Swaps in a minibinder against an endonuclease domain-containing protein

The target is an endonuclease domain-containing protein from Candidatus Dojkabacteria bacterium.

Target sequence: MILNYNPSLKDKAKKLRKNMTWSEAKLWVKLKNKQLGYDFHRQKPIDEYIVDFFCPELNLIIELDGTSHTEEKYEYDLKRQIKLESLGLKFLRFSEIDVKDRINDVIYTIEHWIESQQ

Starting binder: MSLEERLEELIREFRELLREARRKGISGYEFLNFLSAVVEGNPAARAIARRMPPRARELARKLYELMREMQRQ

Predicted structure:
Amino acid sequence: MILNYNPSLKDKAKKLRKNMTWSEAKLWVKLKNKQLGYDFHRQKPIDEYIVDFFCPELNLIIELDGTSHTEEKYEYDLKRQIKLESLGLKFLRFSEIDVKDRINDVIYTIEHWIESQQ
Amino acid sequence: MSLEERLEELIREFRELLREARRKGISGYEFLNFLSAVVEGNPAARAIARRMPPRARELARKLYELMREMQRQ
């Protein structure tokens, strides 16, 4: 896949990788090193955005959501997702709470999504 | 109407339905995840559809149609 992105995002992505949330770190432990059979990247610049996790082979973005935000943030997230989906990318979203408390269910969902693409 | 104008119209519809969903105790990310599941054809969307505002599936369908038109650009 050819990944176009705004070059100015490079430094922001490096900072985000250095300062992972606990939930991001917990999920990364399960994704890294091709543990699900695919190579995932964290805090990947794509287009004008940085996504939490990305698998190029699957065209899959995985995003972790906090508990509550403003209406503007939800509107921004919808617009962002539609724009990235229009580039052929797919989304799975999980709450940070599900990652913290139900990581096995999160992994099960990801595995079954992967199976459905085959 | 341009694709950007259609997206902004659907964002306004999203805002109205989001407020309705939140009054019923549905979180903003639960609502966004429902729309995403409908767009992706995820069968889990059917299981939770009855909890959602009545027009939420229609909004998801419009978003899917718009996303598909944007892909053709």
């Amino acid at each position: 896949m050819i990944l176009n992105y705004n070059p100015s995002l490079k430094d922001k992505a490096k900072k985000l990788r250095k300062n992972m949330t606990w939930s991001e770190a917990k999920l990364w432990v399960k994704l890294k090193n091709k543990q699900l059979g695919y190579d995932f990247h964290r805090q990947k610049p794509i287009d004008e955005y940085i996504v939490d996790f990305f698998c190029p082979e699957l065209n899959l973005i995985i995003e972790l959501d906090g508990t509550s935000h403003t209406e503007e943030k939800y509107e921004y997230d919808l617009k962002r997702q539609i724009k990235l989906e229009s580039l052929g990318l797919k989304f799975l979203r999980f709450s940070e709470i599900d990652v913290k408390d139900r990581i096995n269910d999160v992994i099960y969902t990801i595995e079954h999504w992967i199976e459905s693409q085959q | 109407m341009s694709l950007e104008e259609r997206l902004e119209e659907l964002i306004r519809e999203f805002r109205e339905l989001l407020r309705e969903a939140r009054r019923k105790g549905i979180s903003g990310y639960e609502f966004l995840n429902f729309l995403s599941a409908v767009v992706e054809g995820n069968p889990a969307a059917r299981a939770i559809a009855r909890r959602m505002p009545p027009r939420a599936r229609e909004l998801a369908r419009k978003l899917y149609e718009l996303m598909r038109e944007m892909q053709r650009q």

Nothing here is measured at the bench: every structure and outcome is a computed prediction.

The first mutant, with the binder swaps Arg22→Glu and Ser36→Arg, is predicted to be about as able to bind as the starting design. On helix 2, Arg36 trades serine's hydrogen bond to target Gln81 for salt bridges to target Asp65 and Asp77, but sits near the positive target Arg93. Glu22, on helix 1, also meets a like charge, target Glu71. Attraction and repulsion may cancel. The starting design remains the template, the best design so far, on which each mutant is built.

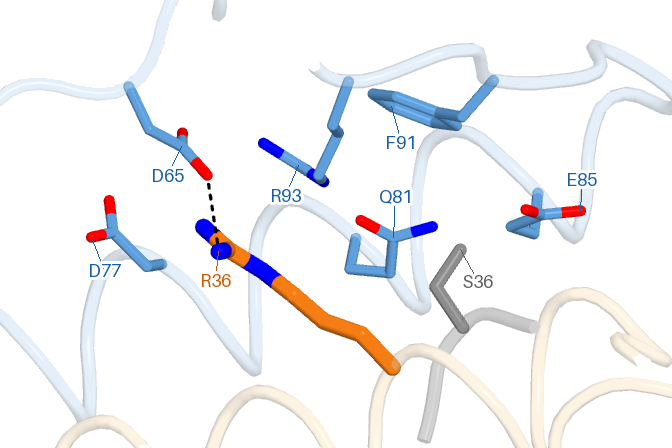
Ser36→Arg, with the old side chain gray, the new one orange, and target residues including Asp65, Asp77, Gln81 and Arg93 blue. Here and below, any dashes link polar atoms that lie close in one sampled model; the text goes by what most predictions agree on, which may be fewer bonds.

The Arg15→Met mutant, set against the template, is modelled as a weaker binder. Methionine lies against target Glu71 and Glu75 but cannot replace arginine's salt bridge to the latter. This acidic patch seems to prefer a positive partner on helix 1, and Arg15 stays.

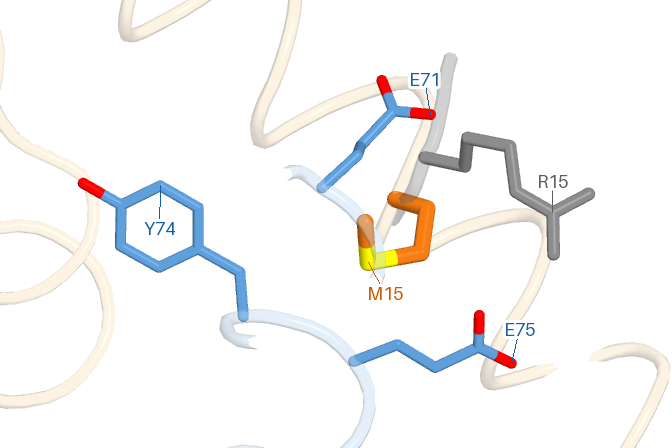
Arg15→Met beside target Glu71, Tyr74 and Glu75.

Judged against the template, Arg19→Met with Asn33→Leu confers diminished predicted binding. Leu33 on helix 2 makes fuller contact with target Arg93 than asparagine does, while Met19 on helix 1 gives up the salt bridge to target Glu71. The lost charge pair is a plausible cause, though neither swap is tested alone.

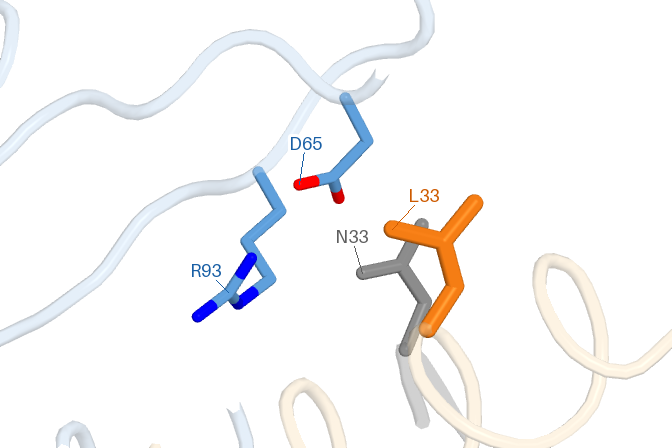
Asn33→Leu near target Asp65 and Arg93.

Here is the call for Arg15→Ile with Gly28→Trp: predicted binding is down. Trp28 on helix 2 reaches target His69, Tyr74 and Asp77, but Ile15 forfeits the salt bridge to target Glu75. The binder also shifts, drawing its Phe14 off target Tyr74 and Glu75. Lost charge, added bulk or both could be responsible.

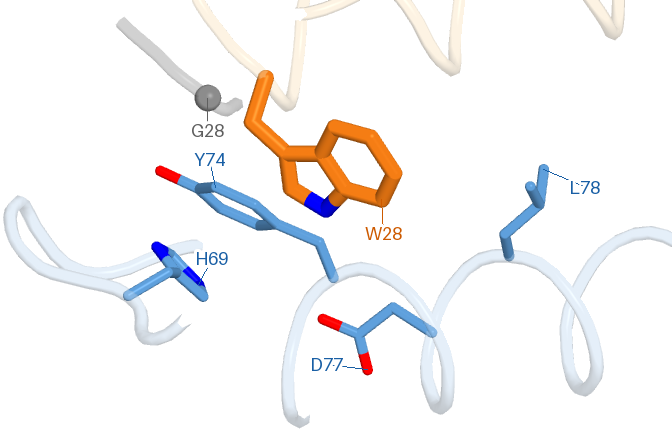
Gly28→Trp among target His69, Tyr74, Asp77 and Leu78.

Arg22→Lys with Met67→Val is expected to leave the binder better able to bind. On helix 4, Met67 rests against target Glu85 and Ser86, whereas Val67 meets target Ile82 and Glu85, so the branched side chain may profit from a nonpolar neighbour. Lys22, like arginine, only grazes the target, and binder Glu40 gains contact with target Lys90 and Phe91. The credit cannot be divided, and both swaps enter the template.

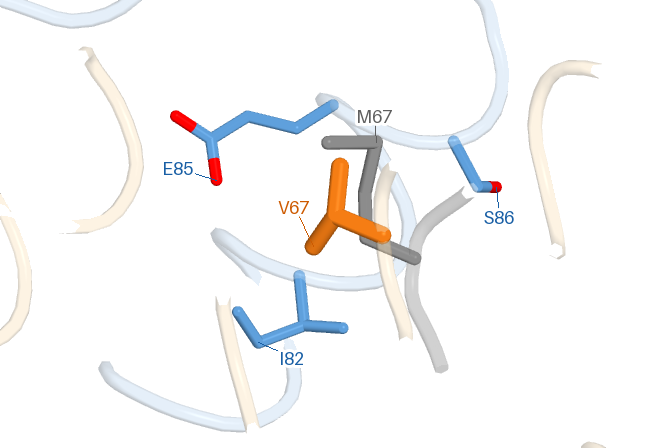
Met67→Val beside target Ile82, Glu85 and Ser86.

The Ile11→Met mutant is computed to be roughly equivalent to the new template. Either side chain reaches from helix 1 to target Glu75, Leu78 and Lys79, suggesting that this spot accepts more than one hydrophobic shape. Ile11 stays.

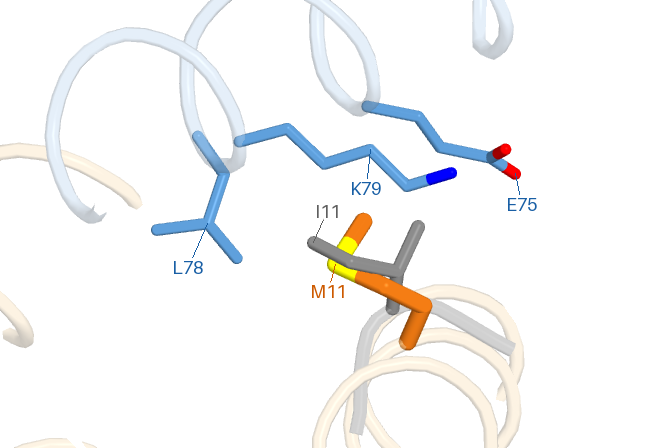
Ile11→Met facing target Glu75, Leu78 and Lys79.

Compared with the template, Lys24→Arg confers essentially no change in predicted binding. The swap preserves the charge at a helix 1 position where neither residue has a lasting target contact. It is not kept.

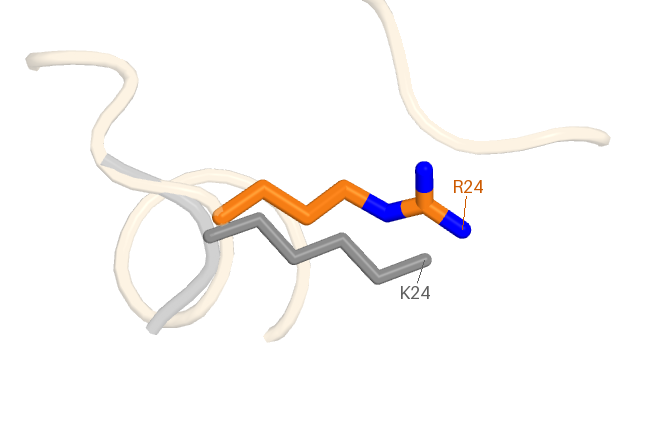
Lys24→Arg, with no target residue close enough to draw.

For Glu40→Leu, the computed call is flat. On helix 2, Glu40 touches target Lys90 and hydrogen-bonds to the backbone of target Phe91, but lies near the negative target Glu85. Leucine gives up both the hydrogen bond and the repulsion, perhaps an even trade. The template keeps Glu40.

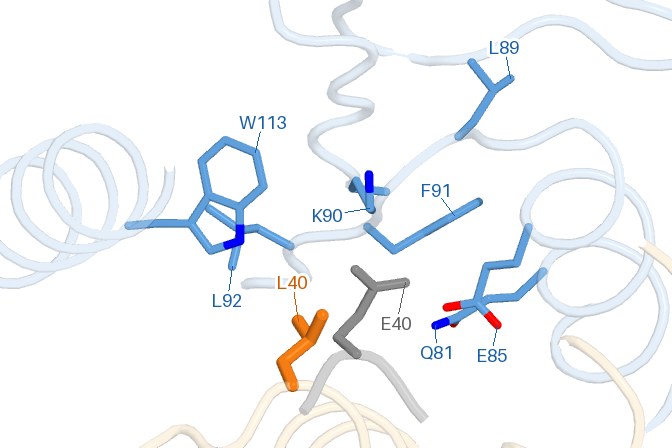
Glu40→Leu with target residues including Glu85, Lys90, Phe91 and Trp113.

Glu40→Asp with Val67→Ala is predicted to leave the binder less able to bind. Both side chains get shorter: Asp40 keeps the charge but loses the hydrogen bond to target Phe91, and Ala67 no longer reaches target Ile82. Since leucine is tolerated at position 40, the lost hydrophobic contact at 67 is a reasonable suspect, though it is not isolated.

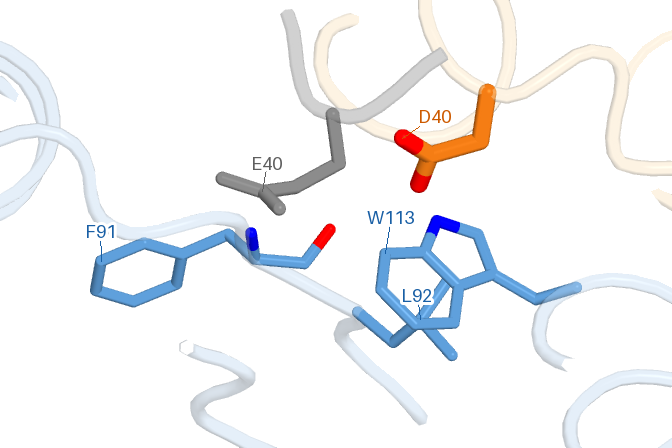
Glu40→Asp near target Phe91, Leu92 and Trp113, with the old binder laid onto the new pose.

The mutant carrying Phe14→Glu and Asn42→Gly is modelled as a far weaker binder than the template. It cannot be placed reliably on the target, so only the old contacts offer clues. Phe14 on helix 1 covers target Tyr74, Glu75 and Leu78, and glutamate would put a negative charge against that partly nonpolar, partly acidic surface. Asn42 only skims target Leu92, although glycine might also loosen that binder loop.

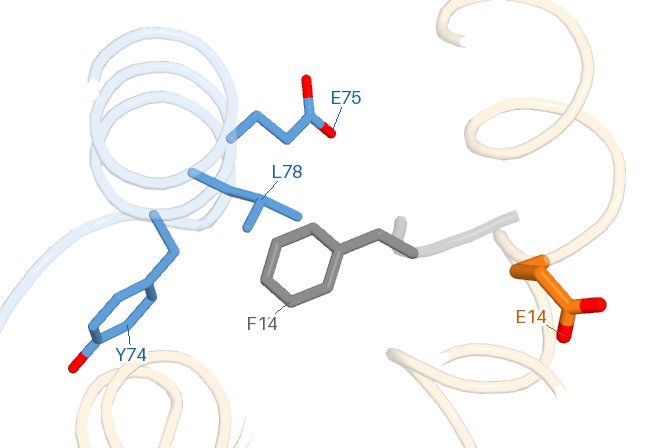
Phe14→Glu by target Tyr74, Glu75 and Leu78, with the mutant laid onto the template's pose.

Judged against the template, Glu4→Tyr with Glu40→Arg makes little difference to predicted binding. Arg40 turns the repulsion from target Glu85 into a salt bridge but leaves target Lys90 and Phe91. Early in helix 1, Tyr4 loses glutamate's salt bridge to target Lys83. Gain and loss may balance, and neither swap is kept.

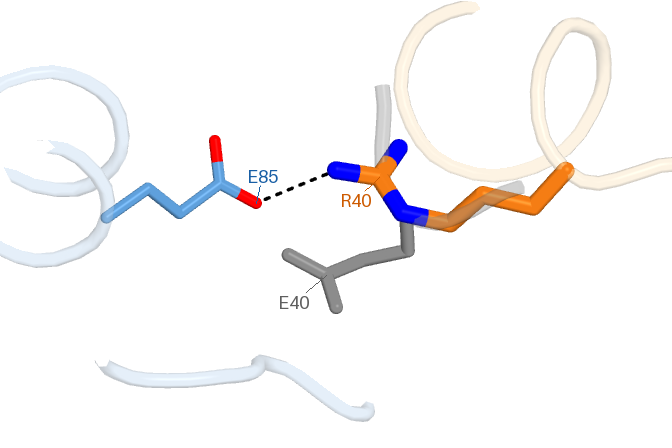
Glu40→Arg beside target Glu85, with the old binder laid onto the new pose.

The call for Phe14→Tyr with Leu32→Asn is that modelled binding is down. Tyr14 preserves the ring's contacts and adds a hydrogen bond to the backbone of target Tyr74. On helix 2, the polar Asn32 loses leucine's contact with target Leu78 and Arg93, which makes it the likelier cause.

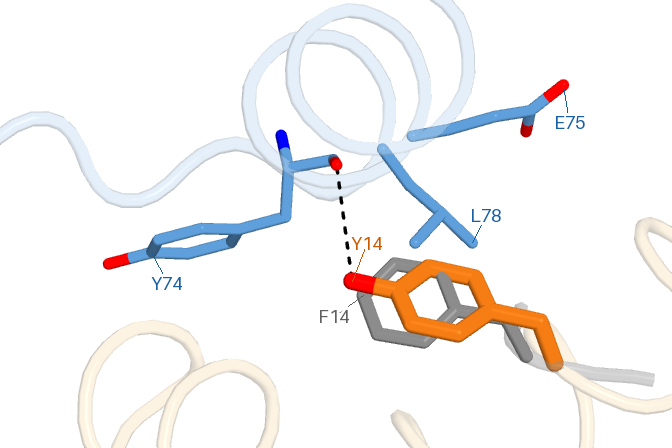
Phe14→Tyr against target Tyr74, Glu75 and Leu78.

Leu7→Lys is expected to leave the binder about as able to bind. This helix 1 position loses contact with target Lys83 but still touches target Ile82, possibly because lysine's carbon chain stands in for leucine. Leu7 stays.

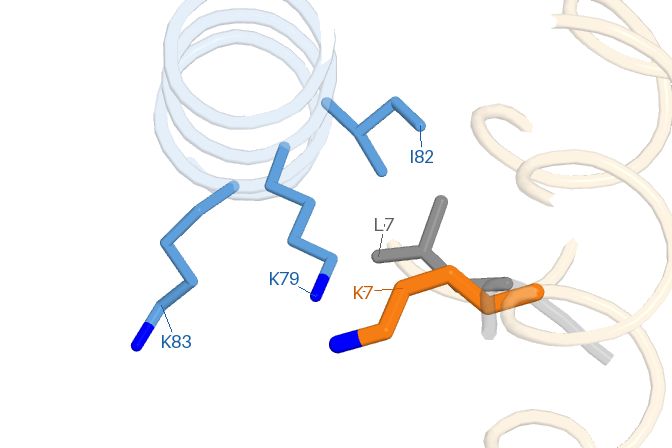
Leu7→Lys near target Lys79, Ile82 and Lys83.

The mutant with Ser27→Ala and Ala47→Pro, set against the template, is a stronger predicted binder. Position 27 is in the loop before helix 2 and position 47 is in helix 3. Neither holds a target contact before or after, so direct contacts do not explain the gain. The effect may be indirect: binder Tyr29 now lies against target Arg93 and hydrogen-bonds to target Asp98, and binder Lys22 bonds to the backbone of target His69. Both swaps join the template.

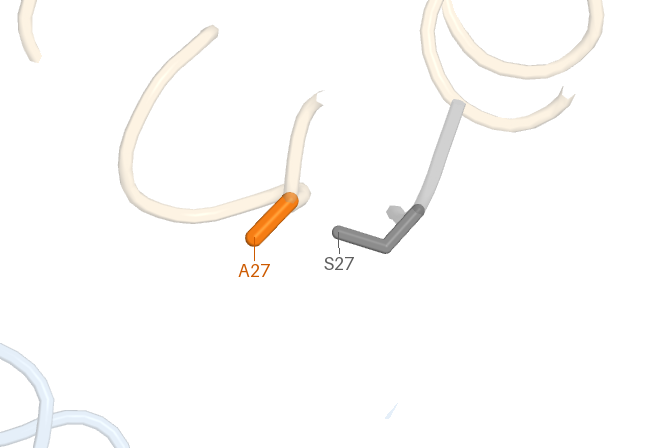
Ser27→Ala, with no target residue near enough to show.

Relative to this template, Leu18→Gln with Tyr29→Phe confers diminished computed binding. Leu18 on helix 1 rests on target Glu71 and Tyr74, while glutamine only brushes the tyrosine. Phe29 on helix 2 keeps its ring against target Asp65, Arg93, Phe94 and Ser95 but has no hydroxyl for target Asp98. Either loss could matter.

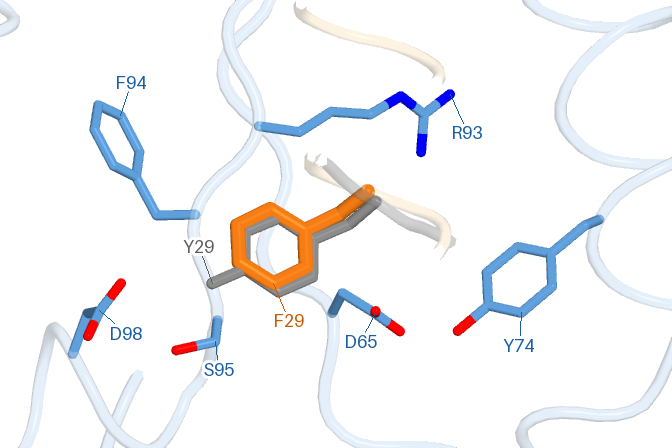
Tyr29→Phe among target residues including Asp65, Arg93, Phe94, Ser95 and Asp98.

Here is the call for Ala44→Met: predicted binding is up. From helix 3, alanine hardly reaches target Leu92, whereas the longer methionine settles against target His112, apparently extending the interface. Helix 2 gains too: binder Leu35 meets target Leu78, binder Val39 meets target Glu85, and binder Ser36 hydrogen-bonds to the backbone of target Phe91. Met44 enters the template.

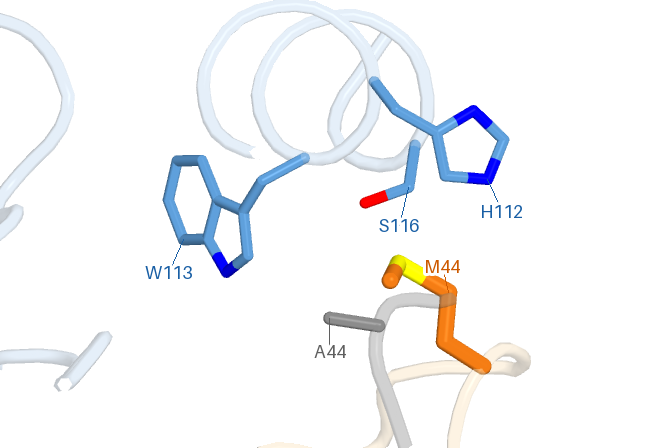
Ala44→Met near target His112, Trp113 and Ser116, with the old binder laid onto the new pose.

Tyr29→Trp with Ser36→Ala is predicted to leave binding about the same, and the pair is not kept. Trp29 covers the same residues as tyrosine without the hydrogen bond to target Asp98, and Ala36 loses the one to target Phe91. These bonds look dispensable here, which points tentatively to Leu18→Gln as the costly partner of Tyr29→Phe.

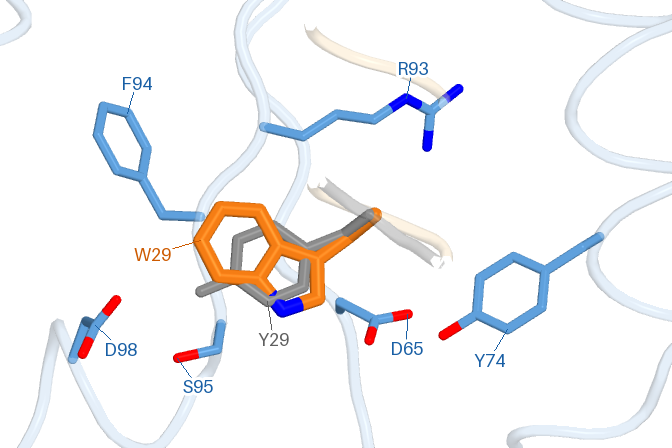
Tyr29→Trp among target residues including Asp65, Arg93, Phe94, Ser95 and Asp98.

The mutant with Ile11→Met and Glu40→Gln is computed to be a weaker binder than the template. Met11 keeps isoleucine's partners, while Gln40 retains the bond to target Phe91, adds one to target Trp113, and sheds both contact with and repulsion from target Glu85. These local changes do not readily explain the drop. Elsewhere, binder Leu7 and Val67 come away from target Ile82, which may contribute.

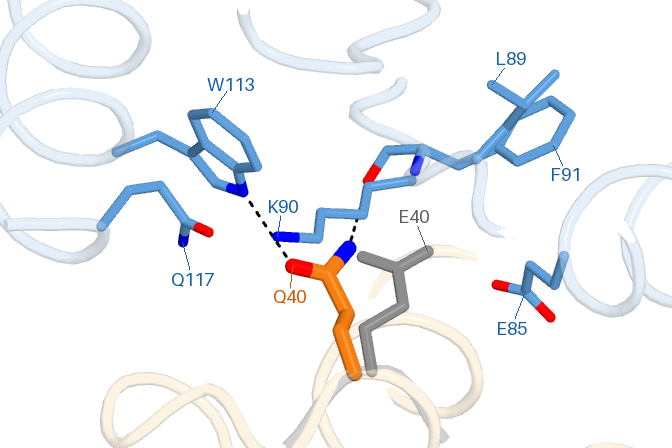
Glu40→Gln with target residues including Glu85, Lys90, Phe91 and Trp113.

Judged against the template, Ile11→Met with Ala37→Leu confers no real change in predicted binding. Met11 again meets target Glu75, Leu78 and Lys79, and Leu37 on helix 2 just grazes target Trp113, where alanine has no lasting contact. Methionine again appears tolerated, suggesting that the drop with Gln40 comes from that swap or the combination. The template is unchanged.

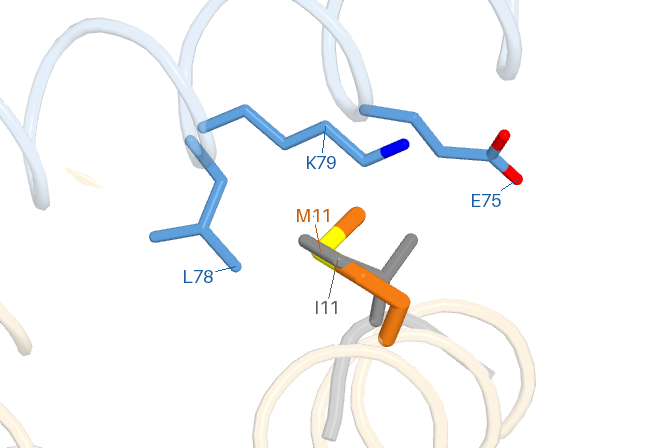
Ile11→Met beside target Glu75, Leu78 and Lys79.

The best design overall carries Arg22→Lys, Ser27→Ala, Ala44→Met, Ala47→Pro and Met67→Val. It is predicted to bind far better than the start, with a confidently modelled interface.

Final binder: MSLEERLEELIREFRELLREAKRKGIAGYEFLNFLSAVVEGNPMARPIARRMPPRARELARKLYELVREMQRQ

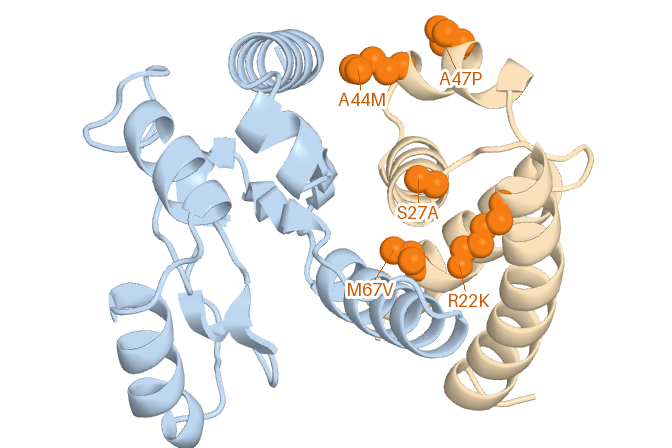
The final complex, with the target pale blue, the binder pale orange, and side chains that differ from the start as orange spheres.

The predictions favor a binder that covers the target helix bearing Tyr74, Leu78 and Ile82 with hydrophobic side chains. On the binder, that means an aromatic ring at 14, leucine at 18, 32 and 63, isoleucine or methionine at 11, and valine at 67. Alongside, they favor binder arginines at 15 and 19 to pair with target Glu75 and Glu71.

Beyond that helix, the favored binder lays tyrosine or tryptophan at 29 over the target strand from Arg93 to Ser95, and reaches target His112 with methionine at 44, the only gain traced to a single swap. Binder Lys22 with Val67, and Ala27 with Pro47, are supported only as pairs. Binder position 40 tolerates glutamate, leucine or arginine, while aspartate and glutamine appear only in double mutants with weaker predicted binding.

The predictions argue against removing the charge at binder positions 15 or 19, putting acidic or amide side chains at 14, 18 or 32, and shrinking 67 to alanine, although all but the case of 15 rest on paired swaps. A new salt bridge or hydrogen bond is no assurance of better modelled binding when it brings a like charge close or comes with lost packing.